Client: The target is a GNAT-family acetyltransferase: MGVFVVDKPDRPGELAACAVGTIDRRLGGPTNPSGLTGYVYNVVTDPGCRRRGYSRACLEALLEWFAGRGVRKIDLRASADGEPLYRSLGFVAVSGPTMRLNLPPR

The starting antibody Fv, numbered sequentially along each chain, is: VH: QVQLQESGPGLVKPSETLSLTCAVSGYSISSFSYWGWIRQPPGKGLEWIGSIYPSGNAYYNPSLKSRVTISVDTSKNQFSLKLSSVTAADTAVYYCAGHGRLISALGNWGQGTLVTVSS VL: QSVLTQPPSVSAAPGQKVTISCSGSSSNMEYDLISWYQQLPGTAPKLLIYDNDNRPSGIPDRFSGSKSGTSATLGITGLQTGDEADYYCGTKLVLARHVFGGGTKLEIK

Predicted structure:
């Protein structure tokens, strides 16, 4: 798991932003021979720190962390608010609906 | 303030390796900044060669990737460029540069050094 | 790959204003953060504008940047003879990749 943070400039130890990612190993194929897939989640910016490049800095560090580990395929689920940032980093939409099953509690 | 200074031979023979060093002062090279090499042939535009993270991982212009190596020496607060198998087309002013952590731009540049490839 | 296109040259008289355009591939440019660099004759490039419209400390406010869709613009007002230089737009892509426009020569006549 990779965790990347930016502190508030005037309050060291208080987070302005963070980004978290994980690496899964799957069977390799023609488009992803290593089978490594990165997933980006928990991209958070403190409301008072938005529009200062903090989330972008966290994400760029996380993406370099993936690349340094041989991960070339990186997925995320984009919110509407986050999509412009992700597209600026080279993410593109993929086809197909997202589907969820909620199993009943035991 | 951060200062960058290129150094290395100004004349390189064809087929040999161009080798440059960028000395960084006023700032630790191992902090959160990214460092890069950019070149400019005489009378032409800027071309990004590659960038290096303090971790030692480097990323290169695809057009040069087979011939270029960028490395960092944190103990000397320096990073370097090697470009193999040079031709006259590699004659250029070579700049080292650094970027601010929160800025999507190259904020600090060296003065540049002319490297001529000639027999 | 990303291409940034600039006019080869522009000219204007001292005291006037000028704009320099930077156009990119449609989808990439819309989301990219554009920077502008000034290169005075015989010197290294200097950052004028970052993140489309921000000035670094020490850059006078007669330099301005804007971006709309796939086009970015550097504006310079109150032109001085010392503004005669080459101007480059650029963008930073993932993994610290940098792309520059071809440059625009500003002539003060």
């Amino acid at each position: 798991m990779g965790v990347f943070v930016v502190d508030k400039p005037d309050r060291p130890g208080e987070l302005a932003a963070c980004a978290v990612g994980t690496i899964d190993r799957r069977l390799g194929g023609p488009t992803n021979p290593s089978g490594l897939t990165g997933y980006v989640y928990n991209v958070v910016t403190d409301p008072g720190c938005r529009r200062r490049g903090y989330s972008r800095a966290c994400l760029e560090a996380l993406l370099e962390w993936f690349a340094g580990r041989g991960v070339r395929k990186i997925d995320l689920r984009a919110s509407a608010d986050g999509e412009p940032l992700y597209r600026s980093l080279g993410f593109v939409a993929v086809s197909g609906p997202t589907m969820r099953l909620n199993l009943p509690p035991r | 303030q951060v200062q960058l200074q290129e150094s290395g031979p100004g004349l390189v023979k064809p087929s040999e390796t161009l080798s440059l060093t960028c000395a960084v002062s006023g700032y630790s090279i191992s902090s959160f900044s990214y460092w890069g090499w950019i070149r400019q042939p005489p009378g032409k535009g800027l071309e990004w060669i590659g960038s290096i993270y303090p971790s030692g991982n480097a990323y290169y212009n695809p057009s040069l990737k087979s011939r270029v190596t960028i490395s960092v020496d944190t103990s000397k607060n320096q990073f370097s460029l090697k470009l193999s198998s040079v031709t006259a087309a590699d004659t250029a002013v070579y700049y080292c540069a650094g970027h601010g952590r929160l800025i999507s731009a190259l904020g600090n540049w060296g003065q540049g050094t002319l490297v001529t490839v000639s027999s | 790959q990303s291409v940034l296109t600039q006019p080869p040259s522009v000219s204007a008289a001292p005291g006037q204003k000028v704009t320099i355009s930077c156009s990119g591939s449609s989808s990439n440019m819309e989301y990219d953060l554009i920077s502008w660099y000034q290169q005075l004759p015989g010197t290294a490039p200097k950052l004028l504008i970052y993140d489309n419209d921000n000035r670094p400390s020490g850059i006078p406010d007669r330099f301005s940047g804007s971006k709309s869709g796939t086009s970015a613009t550097l504006g310079i007002t109150g032109l001085q003879t010392g503004d005669e230089a080459d101007y480059y737009c650029g963008t930073k892509l993932v993994l610290a990749r940098h792309v520059f426009g071809g440059g625009t020569k500003l002539e003060i006549k």

Consultant: None of these binders has been made or tested, so every structure and outcome is a prediction.

Client: Should heavy N57K with heavy S104Y be considered a predicted gain-of-binding variant?

Consultant: No, predicted binding drops sharply. Heavy Asn57 originally hydrogen-bonds to target Glu64, and heavy Ser104 to target Arg56, but the variant cannot be placed reliably on the target. Lysine may reach too far to replace asparagine's bond, or tyrosine may crowd Arg56.

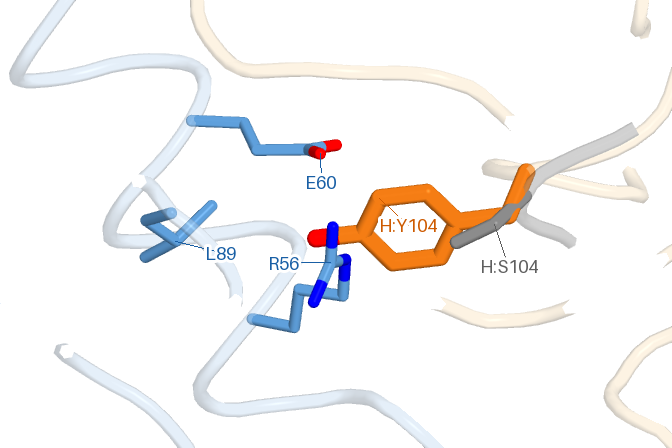
Heavy S104Y is overlaid on the earlier complex near target Arg56, Glu60 and Leu89, with the old side chain gray, the new one orange and target residues blue. Only one of the repeated predictions is pictured each time, with dashes for its possible hydrogen bonds; the discussion ignores those that don't recur across predictions.

Client: With heavy Y53F, heavy L102F and light L33F, does predicted binding match, exceed or fall short of the start?

Consultant: It exceeds it, and all three mutations carry forward. Heavy Phe102 keeps leucine's contact with target Tyr54, adds Val6 and Ala57, and makes a backbone hydrogen bond to target Arg56. Its larger ring plausibly fills this nonpolar patch better, though the credit cannot be separated. Heavy Phe53 still rests against target Glu64, while light residue 33 shifts from target Arg56 to Ser88. Heavy Ser55 also gains a hydrogen bond to Glu64, and light Asp51 a salt bridge with Arg56.

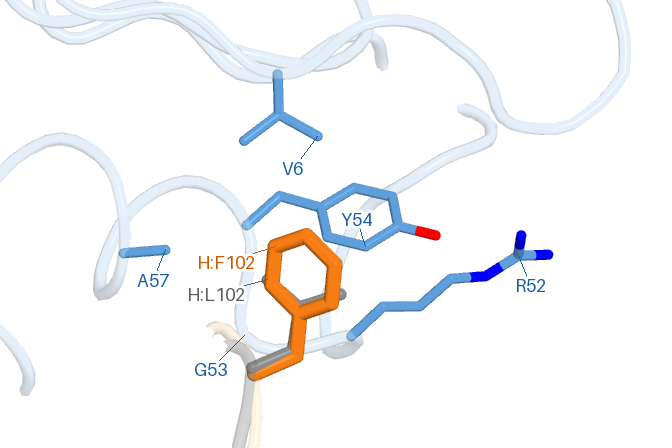
Heavy L102F is shown with target Val6, Tyr54 and Ala57.

Client: Does combining heavy Y59V, light Y31T and light L95N improve predicted binding, or is it a liability?

Consultant: It's a major liability, with no dependable binding arrangement predicted. In the best design so far, heavy Tyr59 touches target Ala67, light Tyr31 covers target Pro84, Arg87 and Ser88, and light Leu95 meets target Glu64 and Ala67. Smaller or more polar replacements probably cover these helical surfaces poorly.

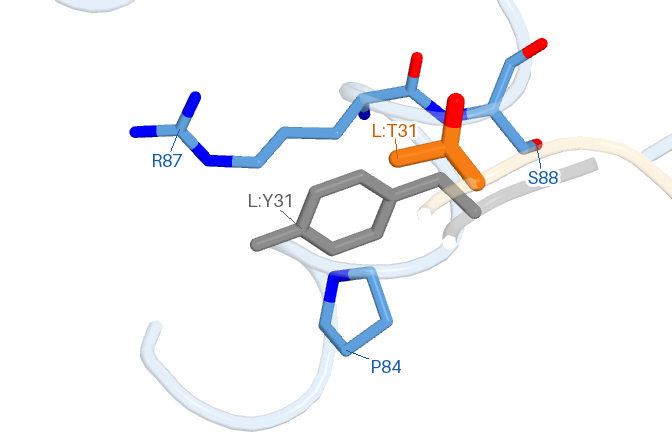
Light Y31T is overlaid on the earlier complex beside target Pro84, Arg87 and Ser88.

Client: Do heavy S55Y, heavy F102G and light Y31D make the modelled association less stable?

Consultant: Yes, much less, and no clear complex emerges. Two rings that contact the target disappear, while bulky tyrosine replaces the serine bonded to target Glu64. Any of these could be responsible.

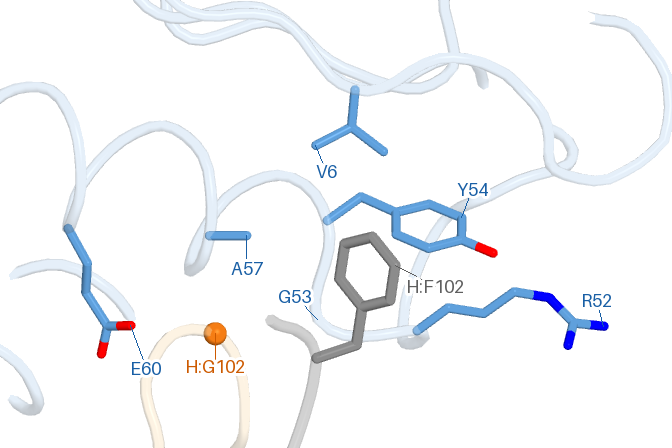
Heavy F102G is shown with target Val6, Tyr54 and Ala57.

Client: Is heavy F102S alone expected to gain binding?

Consultant: No, it loses heavily in the prediction, leaving its placement uncertain. This isolates the CDR-H3 phenylalanine. Small, polar serine presumably cannot span target Val6, Tyr54 and Ala57 as the ring does.

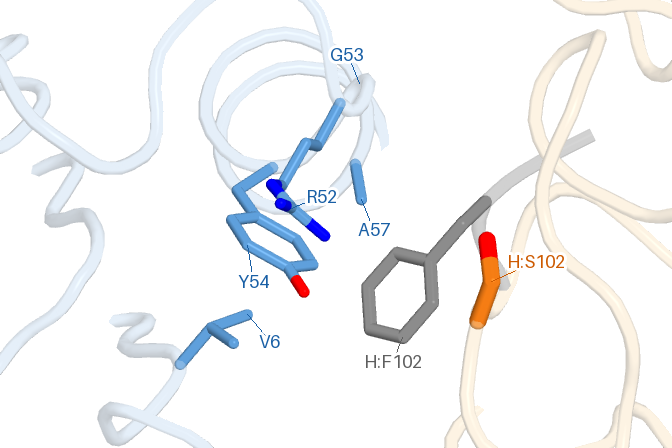
Heavy F102S appears beside target Val6, Tyr54 and Ala57.

Client: Does heavy F53K retain, exceed or fall short of the predicted binding of the best design so far?

Consultant: It falls far short, with no trustworthy fit. Heavy Phe53 lies against target Glu64, so a positive charge might look attractive. The likely lesson is that a flat ring against glutamate's carbon chain serves better here than a flexible counter-charge.

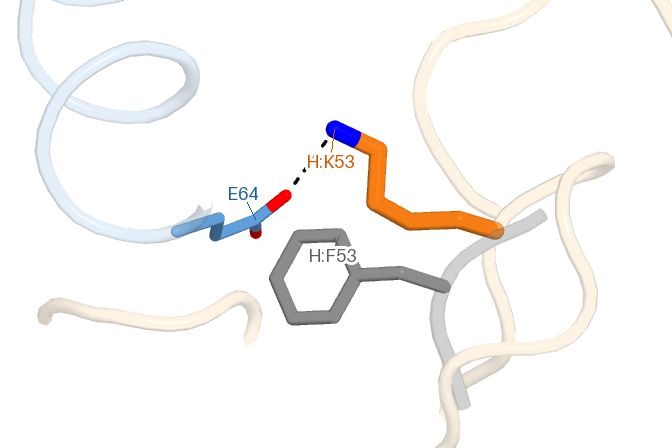
Heavy F53K is shown with target Glu64.

Client: Are heavy F53N, Y59N and R101M together a predicted improvement or a liability?

Consultant: A severe liability, and the model settles on no orientation. The asparagines replace rings lying against target Glu64 and Ala67. Heavy Arg101 hydrogen-bonds to the backbone of target Val5, which methionine's side chain cannot do. Each loss may contribute.

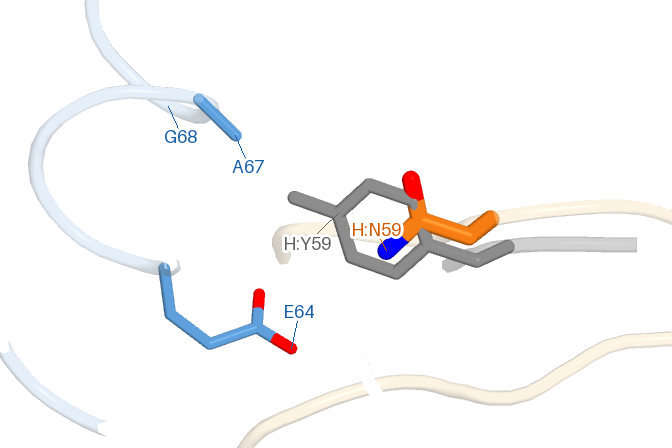
Heavy Y59N is shown with target Glu64, Ala67 and Gly68.

Client: Are heavy Y59L and I103Y expected to destabilize the association?

Consultant: Yes, greatly, and the predicted complex becomes unreliable. Leucine may not reproduce heavy Tyr59's contact with target Ala67. Heavy Ile103 only grazes target Arg56, but that need not mean there is room for tyrosine.

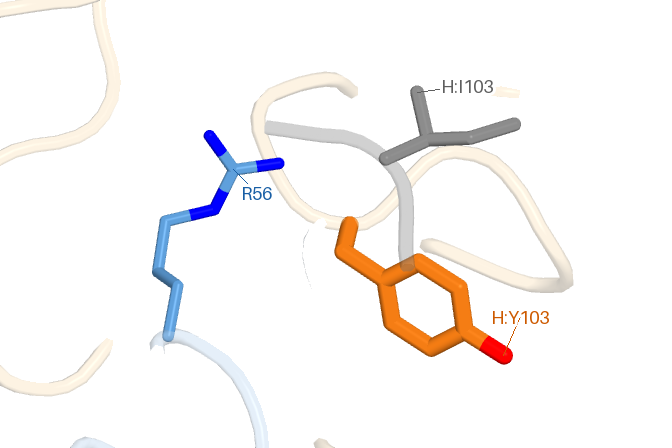
Heavy I103Y is overlaid on the earlier complex near target Arg56.

Client: Should heavy F102V with light Y31R and light F33L count as a predicted gain?

Consultant: No, it is a large loss, without a credible bound structure. Valine probably covers less of the patch around target Tyr54, and light residue 33 gives up the ring touching target Ser88. Light Arg31 might also be repelled by target Arg87, which the tyrosine lies against.

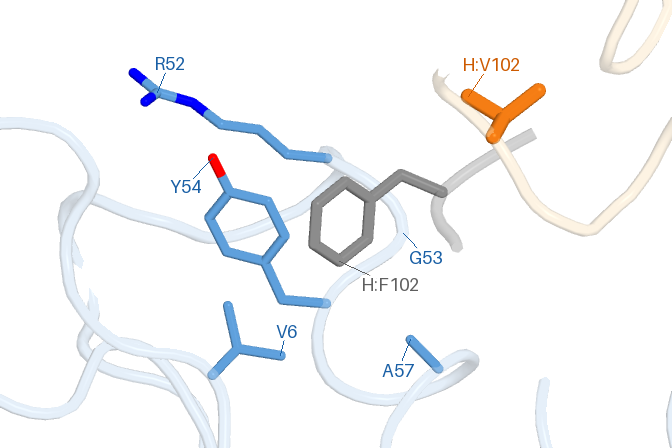
Heavy F102V is overlaid on the earlier complex near target Val6, Tyr54 and Ala57.

Client: Does light D32N match, exceed or trail the best design so far in predicted binding?

Consultant: It exceeds it and is kept. Light Asp32 has no persistent target contact, Asn32 just brushes target Ser88, and heavy Ser104 loses its hydrogen bond to target Arg56. These contacts don't explain the gain, though removing a charge at the interface's edge may lower the cost of shedding water.

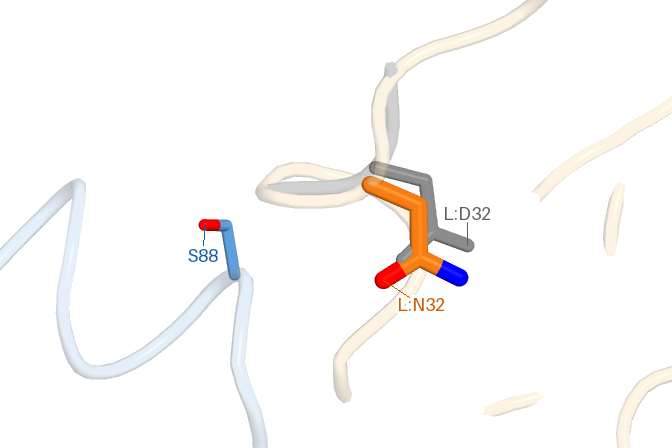
Light D32N is shown with target Ser88.

Client: Do heavy F53K, light N28F and light Y31Q help or hurt predicted binding?

Consultant: They hurt it badly, leaving the complex ill-defined. Heavy F53K is already damaging alone, so this says little about replacing light Tyr31's ring or enlarging light Asn28, which only skims target Arg87 and Val92.

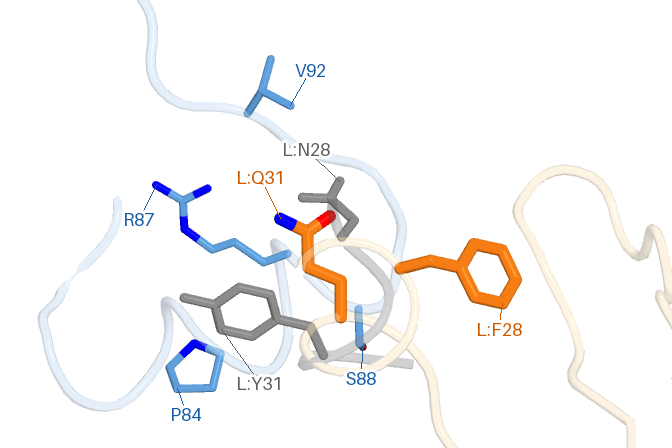
Light Y31Q and N28F are overlaid on the earlier complex near target Pro84, Arg87, Ser88 and Val92.

Client: Do heavy F102Y and S104V make the computed association less stable?

Consultant: Yes, far less. Heavy Tyr102 still touches target Val6, Tyr54 and Ala57, and heavy Val104 meets target Arg56 more fully than serine does. However, heavy residue 102 loses its backbone bond to Arg56, heavy Tyr59 loses its bond to target Glu64 and contact with Ala67, and light Leu95 leaves Glu64. Added bulk in CDR-H3 may shift the other loops along the helix.

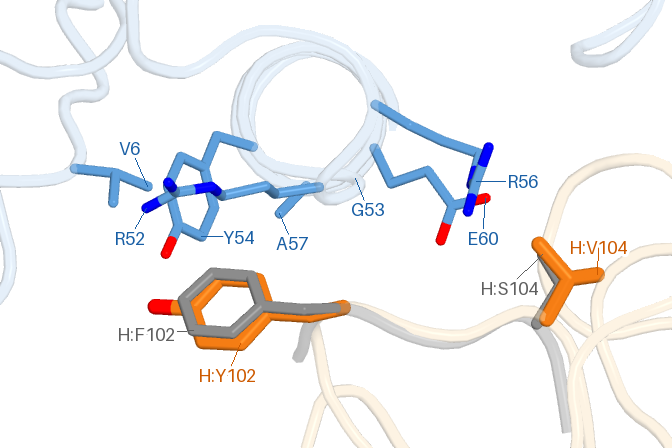
Heavy F102Y and S104V are shown with target Val6, Tyr54, Arg56 and Ala57.

Client: Is heavy F102V with light N28I predicted to gain binding?

Consultant: No, it loses a great deal and has no convincing placement. Light Asn28 makes only marginal contact, so the loss of heavy Phe102's broad packing is the likelier cause, though neither mutation is isolated.

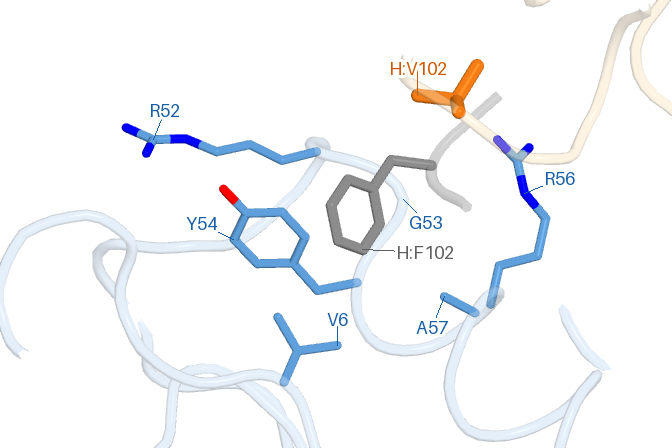
Heavy F102V is overlaid on the earlier complex beside target Val6, Tyr54, Arg56 and Ala57.

Client: With heavy Y34S and A105G, does predicted binding equal, exceed or fall below the best design so far?

Consultant: It exceeds it, and both mutations stay. Neither position consistently touches the target before or after, but light Val94 regains a contact with target Leu63 seen in the starting design. The smaller residues may help indirectly by letting the loops settle.

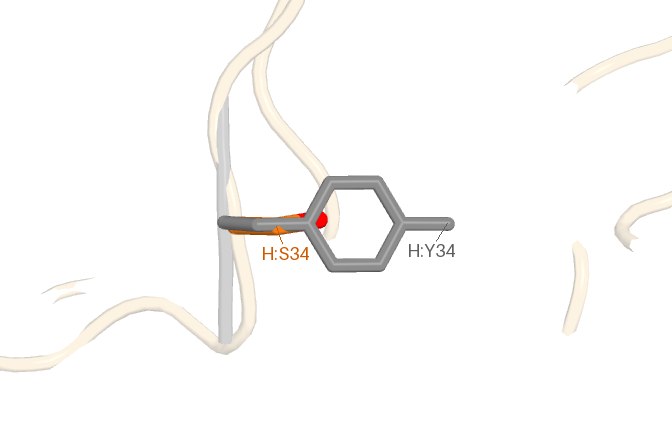
Heavy Y34S is shown with no target residue close enough to draw.

Client: Do heavy Y59R, light Y31N and light L95F improve modelled binding, or are they a liability?

Consultant: They are a serious liability, with no well-defined complex. Heavy Tyr59 both hydrogen-bonds to target Glu64 and lies against Glu64 and Ala67, a fit arginine may miss despite its charge. Light Tyr31's ring leaves target Arg87 and Ser88, and phenylalanine may be too bulky for light Leu95's place.

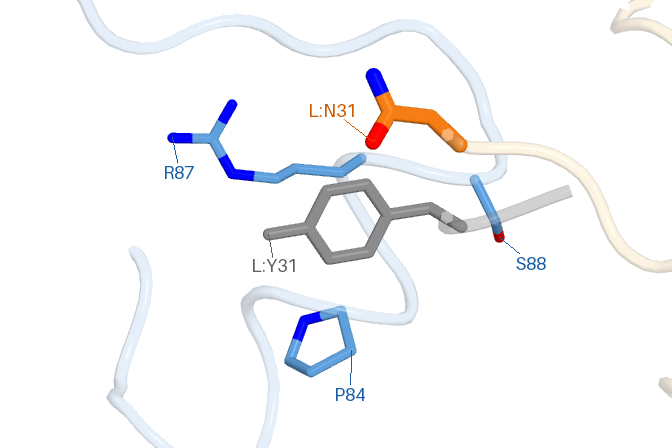
Light Y31N is shown with target Pro84, Arg87 and Ser88.

Client: Are light Y31I and K92Q expected to make the association less stable?

Consultant: Yes, much less, and the predicted placement is doubtful. Neutral glutamine cannot keep light Lys92's salt bridge with target Glu60, and isoleucine lacks tyrosine's flat face for target Arg87 and Ser88. Either could explain it.

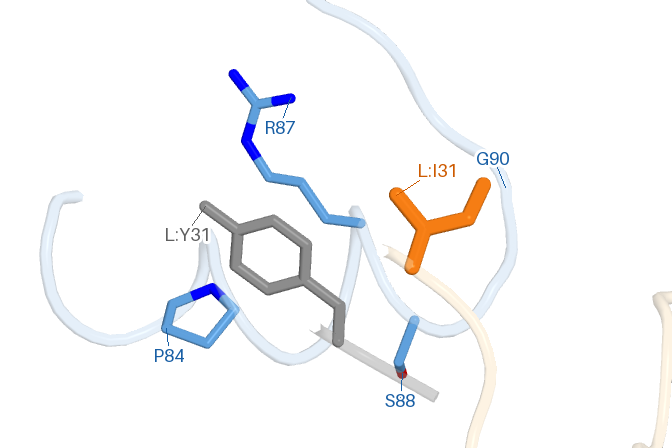
Light Y31I appears with target Pro84, Arg87, Ser88 and Gly90.

Client: Which design is best overall?

Consultant: The one with heavy Y34S, Y53F, L102F and A105G, plus light D32N and L33F, which is predicted to bind far better than the start.

Its sequence is: VH: QVQLQESGPGLVKPSETLSLTCAVSGYSISSFSSWGWIRQPPGKGLEWIGSIFPSGNAYYNPSLKSRVTISVDTSKNQFSLKLSSVTAADTAVYYCAGHGRFISGLGNWGQGTLVTVSS VL: QSVLTQPPSVSAAPGQKVTISCSGSSSNMEYNFISWYQQLPGTAPKLLIYDNDNRPSGIPDRFSGSKSGTSATLGITGLQTGDEADYYCGTKLVLARHVFGGGTKLEIK

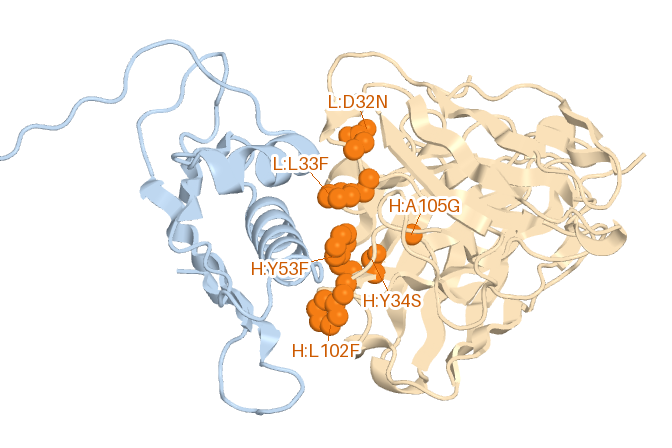
The final complex shows the target in pale blue and the binder in pale orange, with side chains that differ from the start as orange spheres.

Client: What does this target want from a binder?

Consultant: The predictions most clearly favor phenylalanine at heavy 102, over target Val6, Tyr54 and Ala57, and at heavy 53, against target Glu64. A single polar or charged replacement at either is costly.

Other preferences rest on contacts and combined mutations. Heavy Ser55, Asn57 and Tyr59 offer hydrogen bonds to target Glu64, and heavy Arg101 to the backbone of target Val5. Light Asp51 and Lys92 supply opposite charges for target Arg56 and Glu60. Aromatic light Tyr31 and Phe33 cover the area around target Ser88, while aliphatic light Val94 and Leu95 meet target Leu63 and Ala67.

The predictions also favor neutral asparagine at light 32 and the smaller pair at heavy 34 and 105. They argue against removing interface rings, trading packing for an apparent charge match and, more tentatively, enlarging heavy 103 or 104.